# An antibody Fv against a Bacillota resolvase

The target is a resolvase from Bacillota, or possibly one domain of it. The site spans several strands, their neighbouring loops and a helical stretch, mixing nonpolar patches with acidic and basic side chains.

Target sequence: MEKDKLAELLSKDLIMGYVYGYDGGRQVYYFEKSPSNIANFIMLHKENADEMILTDTLDRLVLNTFGEFINRCPDQELMQEILKDLVPMQMGEKEPVSIPVASEEEVQSHWDEEERKEMEVELRMQ

Starting Fv: VH: QVQLQQSGPRLVRPSQTLSLTCAISGDSIHKIKNVWSWIRQSPSRGLEWLGRTVYNKKWHNDYAVSVKSRITVNPDTSRNQFTLQLNSVTPEDTALYYCARSNFMFSHLWIWGQGTLVTVSS VL: QSALTQPASVSGSPGQSITISCTGTSSDNYDLNDVSWYQQHPDKAPKVLLYEVSKRPSGVSSRFSGSKSGNTASLTISGLQAEDQADYHCSSRSVDEPIVFGGGTKLTVL

All structures and binding effects here are computed rather than measured, and may be mistaken. Binder residues carry H: or L: for the heavy or light chain, and target residues have no prefix. Numbering is sequential along each chain.

## CDR-H3 and its neighbouring loops

If H:M105L + L:E52Q + L:R93E is introduced, binding is predicted to weaken greatly. In the starting design, H:M105 of CDR-H3 lies against M16, Y30 and E104, while L:E52 of CDR-L2 pairs with R26 and L:R93 of CDR-L3 with D59. The variant cannot be placed reliably, plausibly because one salt-bridge partner is neutralised and the other reversed.

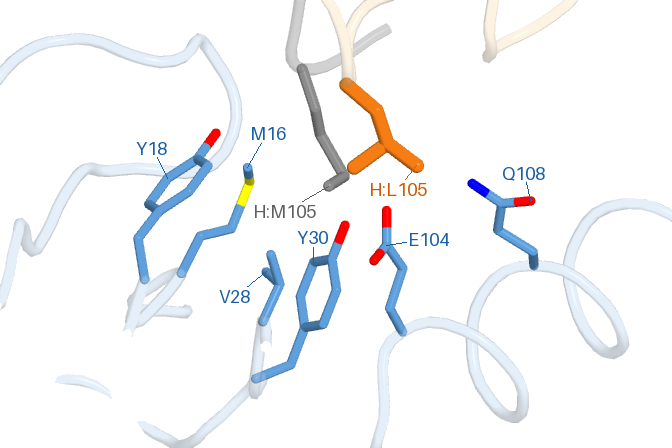
H:M105L is overlaid on the earlier pose near M16, Y30 and E104, with the old side chain gray, the new orange and target residues blue. In every panel, a dashed line is a polar contact in that particular model; only those that persist from model to model count as bonds in the text.

The prediction for H:R52S + L:N33D + L:V95A is a large loss. Beforehand, H:R52 of CDR-H2 hydrogen-bonds to the L58 backbone, L:N33 of CDR-L1 meets Y20 and bonds to E51, and L:V95 touches R72. No dependable pose emerges, but shortening two side chains and setting an acid beside E51 could each contribute.

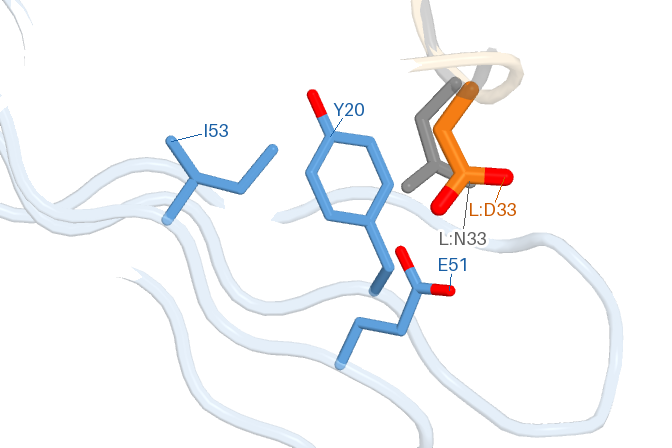
L:N33D is overlaid on the earlier pose beside Y20, E51 and I53.

The H:F104H + L:V95D variant is modelled as a much weaker binder than the start. Its placement is also uncertain. Polar replacements may poorly suit positions where phenylalanine covers T57 and W111 and valine meets R72.

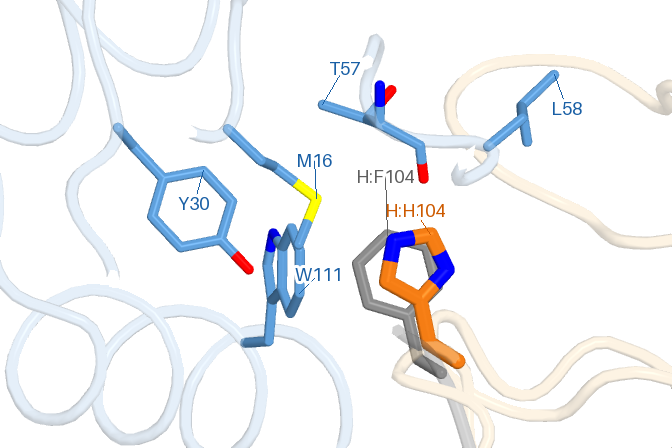
H:F104H is shown with T57, L58 and W111.

With H:F104I + H:M105L + L:D31S, binding is expected to improve, and this becomes the working design. H:I104 settles against L58, while H:L105 retains M16 and E104 and adds a backbone hydrogen bond to R26. L:S31 exchanges contact with I53 for a hydrogen bond to E51, and framework residue L:K68 gains a salt bridge to D50. Removing an acid near these carboxylates may help, although no substitution is isolated.

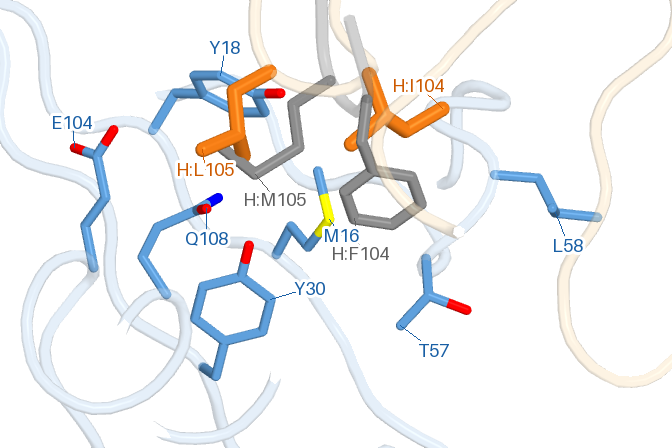
H:M105L and H:F104I are shown among M16, Y30, L58 and E104.

## Around the heavy-chain flank

The computed call for H:I32D + H:R52K + L:R93L is a large loss. The original residues contact W111, the L58 backbone, and I53 and D59, respectively. Leucine cannot replace the charge pair with D59, but without a trustworthy pose this explanation remains tentative.

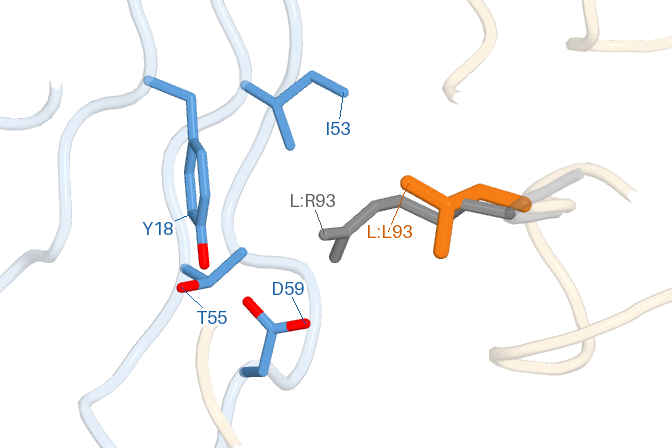
L:R93L is overlaid on the earlier pose near I53 and D59.

The H:I32L + H:N56R + H:I104V variant is predicted to bind much like the working design, which stays. In CDR-H1, H:L32 contacts E115 instead of W111, which H:V104 takes up. H:R56 loses the hydrogen bond to T57 but leans on L58. These exchanges may roughly cancel.

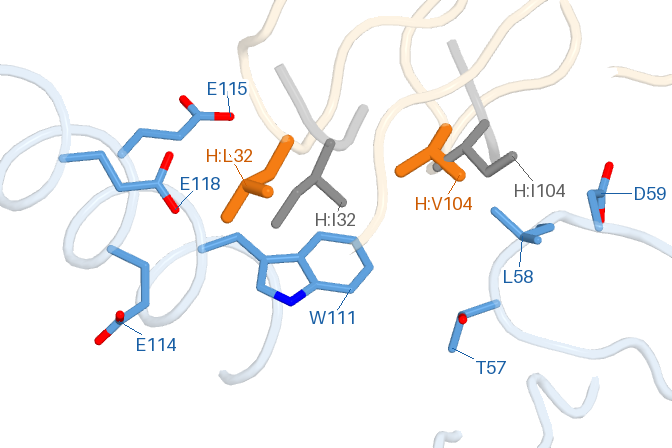
H:I104V and H:I32L are shown with L58, W111 and E115.

If H:I32V + H:N56D + H:F106L is introduced, predicted binding improves, and all three are carried forward. The smaller H:V32 leaves W111 to H:K33, while H:K31 gains a salt bridge to E115. H:D56 preserves the bond to T57. In CDR-H3, H:L106 gives up R26 and only grazes Q108, H:I104 gains M16, and H:L105 loses its earlier contacts. The benefit may therefore come indirectly, through neighbours.

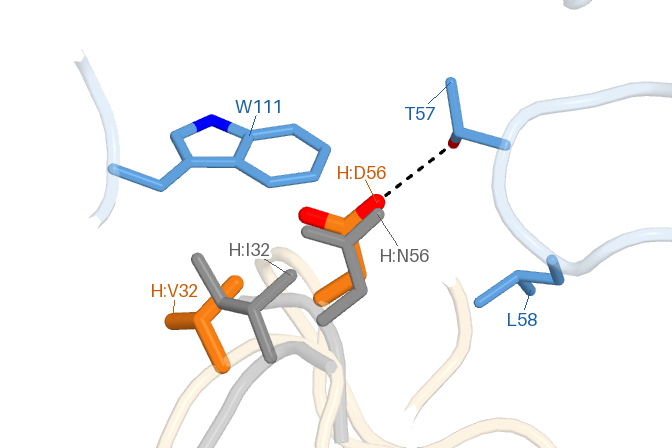
H:N56D and H:I32V are shown with T57, L58 and W111.

The prediction for H:D56R + H:I104E + L:N29Y is essentially no change, and the step is set aside. L:Y29 trades a backbone bond to N64 for a hydrogen bond to E51 and packing against N64 and R72. H:R56 again swaps T57 for L58, while the charged H:E104 abandons the nonpolar M16 and L58. Light-chain gains may offset heavy-chain losses.

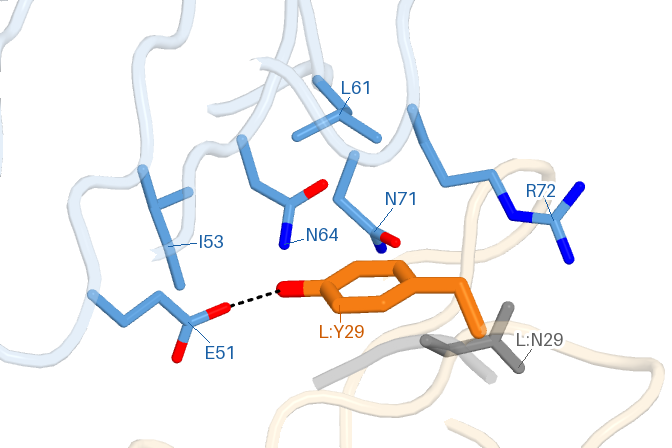
L:N29Y is shown with E51, N64 and R72.

The H:H60W + H:L106T variant roughly matches the working design in modelled binding and is not kept. The larger ring in CDR-H2 reaches R60 as well as L58, but H:T106 finds no lasting partner and H:D56 loses its bond to T57.

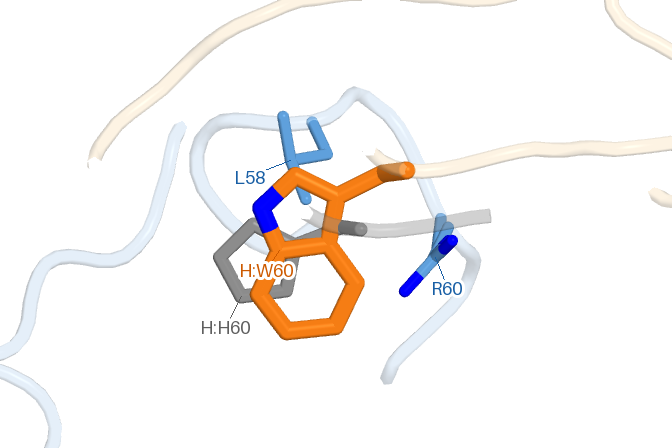
H:H60W is shown beside L58 and R60.

## CDR-L1 and the strands

With L:D28Y + L:Y30I + L:N33D, binding is expected to weaken. The pose shifts, the salt bridge from L:D28 to R72 disappears, and isoleucine fails to reproduce the packing of L:Y30 against L61 and N64. L:D33 keeps Y20 but loses E51, probably because aspartate lacks the amide's hydrogen-bond donor. A new pairing of L:D96 with R72 apparently does not compensate.

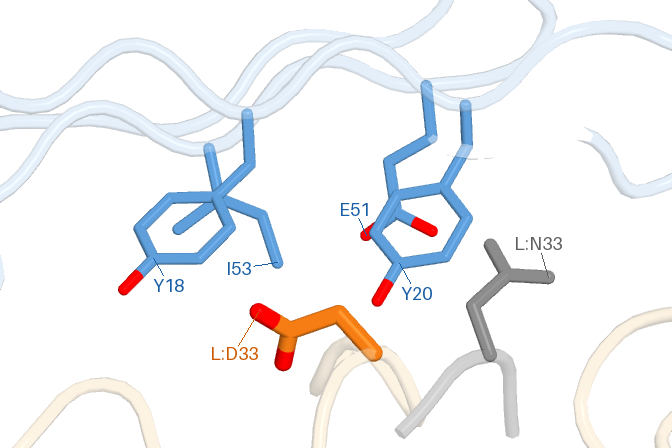
L:N33D is shown with Y18, Y20, E51 and I53.

The computed call for H:L105N + L:Y30G + L:N33D is a loss. Asparagine only skims the target's Y30, Q108 and W111, where H:L105 rests in the working design. Glycine removes the ring that meets L61 and N64, and L:D33 contacts I53 instead of Y20 and E51. Poorer packing and acid–acid repulsion are both plausible causes.

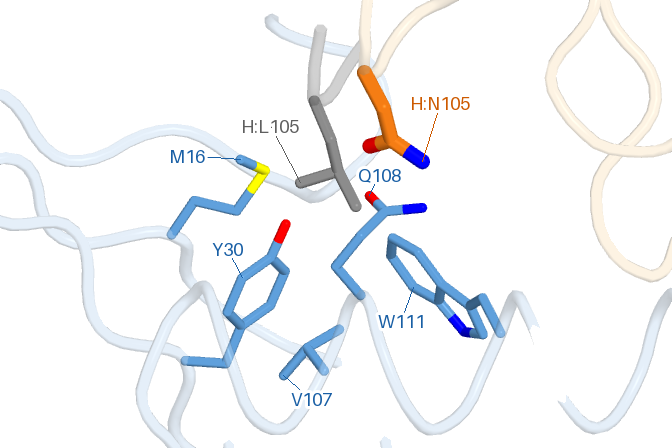
H:L105N is shown with the target's Y30, Q108 and W111.

## CDR-L3 and the D59 loop

The L:Y30R + L:R93E variant is predicted to bind far more weakly than the working design. In a shifted pose, L:R30 has no stable contact, and L:E93 puts a negative charge beside D59, presumably turning attraction into repulsion.

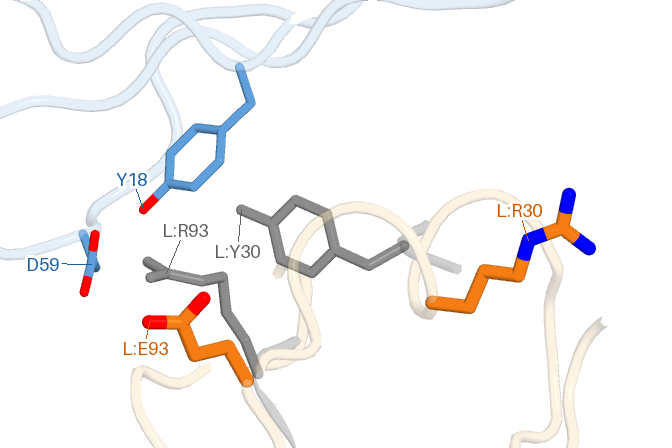
L:Y30R and L:R93E are shown with Y18 and D59, the earlier binder overlaid on the new pose.

If H:K57T + H:H60G + L:R93Y is introduced, modelled binding falls steeply. Tyrosine lies against I53 but offers D59 no countercharge. In CDR-H2, glycine gives up most of the contact with L58, and threonine loses a faint touch on S11 and K12.

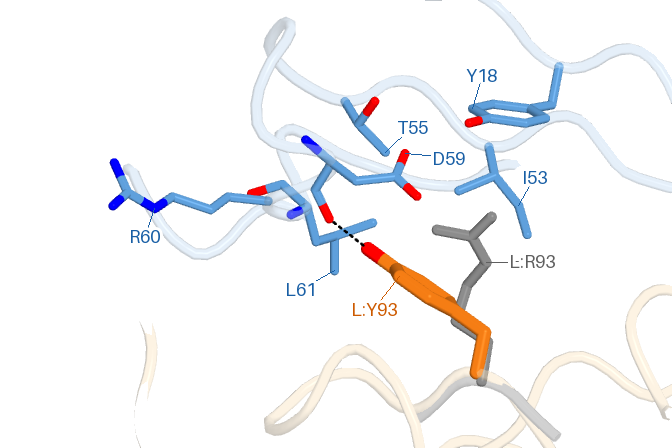
L:R93Y is shown with I53, T55 and D59.

The prediction for L:N29D + L:R93Q is a large loss. Glutamine still hydrogen-bonds to D59, suggesting that neutral bonding cannot replace the salt bridge. However, L:D29 also loses the backbone bond to N64 and L:N33 releases E51, so the cause may be shared.

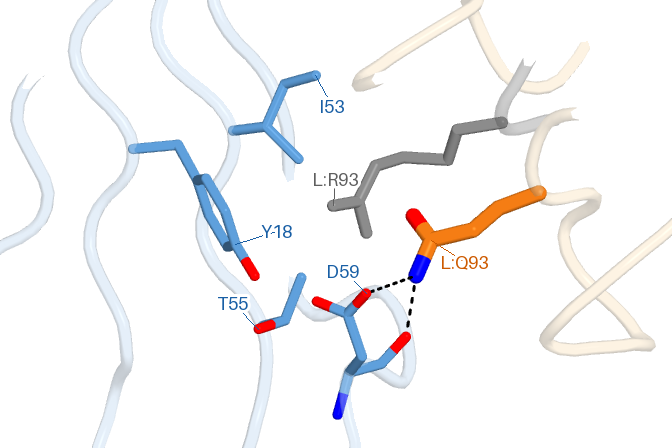
L:R93Q is shown with Y18, T55 and D59.

## CDR-H3 and the R26 strand

The H:N103R + H:L106F variant is a stronger predicted binder than the working design, and both substitutions are kept. Neither asparagine nor arginine at H:103 holds a target contact, and the restored H:F106 merely brushes R26 and D59, so direct contacts explain little. The gain may come from H:L105, which moves from Q108 and W111 to M16 and Y18 and regains its backbone bond to R26.

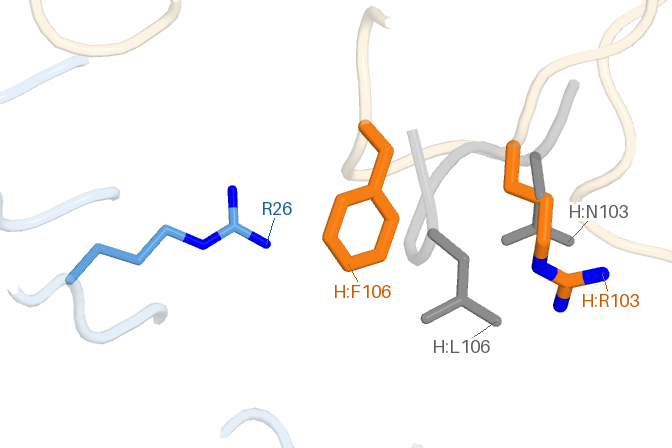
H:L106F and H:N103R are shown with R26, the earlier binder overlaid on the new pose.

## The interface as a whole

The best design carries H:I32V + H:N56D + H:N103R + H:F104I + H:M105L + L:D31S. It has a confidently modelled interface and is predicted to bind far better than the start.

Final Fv: VH: QVQLQQSGPRLVRPSQTLSLTCAISGDSIHKVKNVWSWIRQSPSRGLEWLGRTVYDKKWHNDYAVSVKSRITVNPDTSRNQFTLQLNSVTPEDTALYYCARSRILFSHLWIWGQGTLVTVSS VL: QSALTQPASVSGSPGQSITISCTGTSSDNYSLNDVSWYQQHPDKAPKVLLYEVSKRPSGVSSRFSGSKSGNTASLTISGLQAEDQADYHCSSRSVDEPIVFGGGTKLTVL

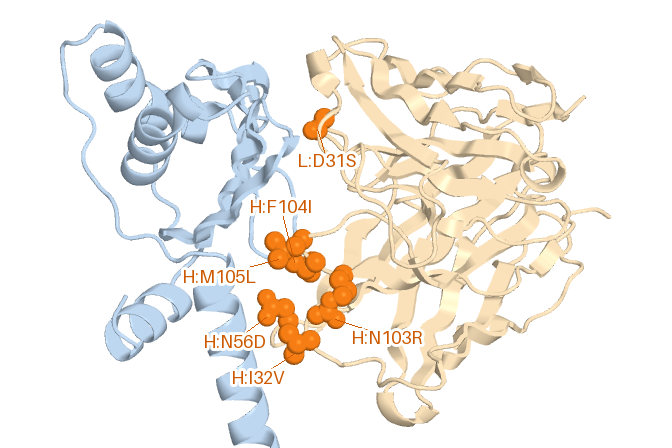
The final complex shows the target in pale blue and the binder in pale orange, with side chains that differ from the start as orange spheres.

Because every step combines substitutions, preferences at single positions are inferences. The predictions most consistently favour arginine at L:93, opposite D59: every variant replacing it fares far worse. L:E52 with R26, L:K68 with D50 and H:D62 with R60 complete the charge pairing.

They also favour aliphatic side chains at H:104 and H:105 for the M16, Y18 and L58 surface, and neutral hydrogen-bond donors at L:31 and L:33 facing E51. Tyrosine at L:30, valine at L:95 and arginine at H:52 appear worth keeping. They argue against an acid at L:33, a small polar residue at H:105 and, above all, leaving D59 without its positive partner.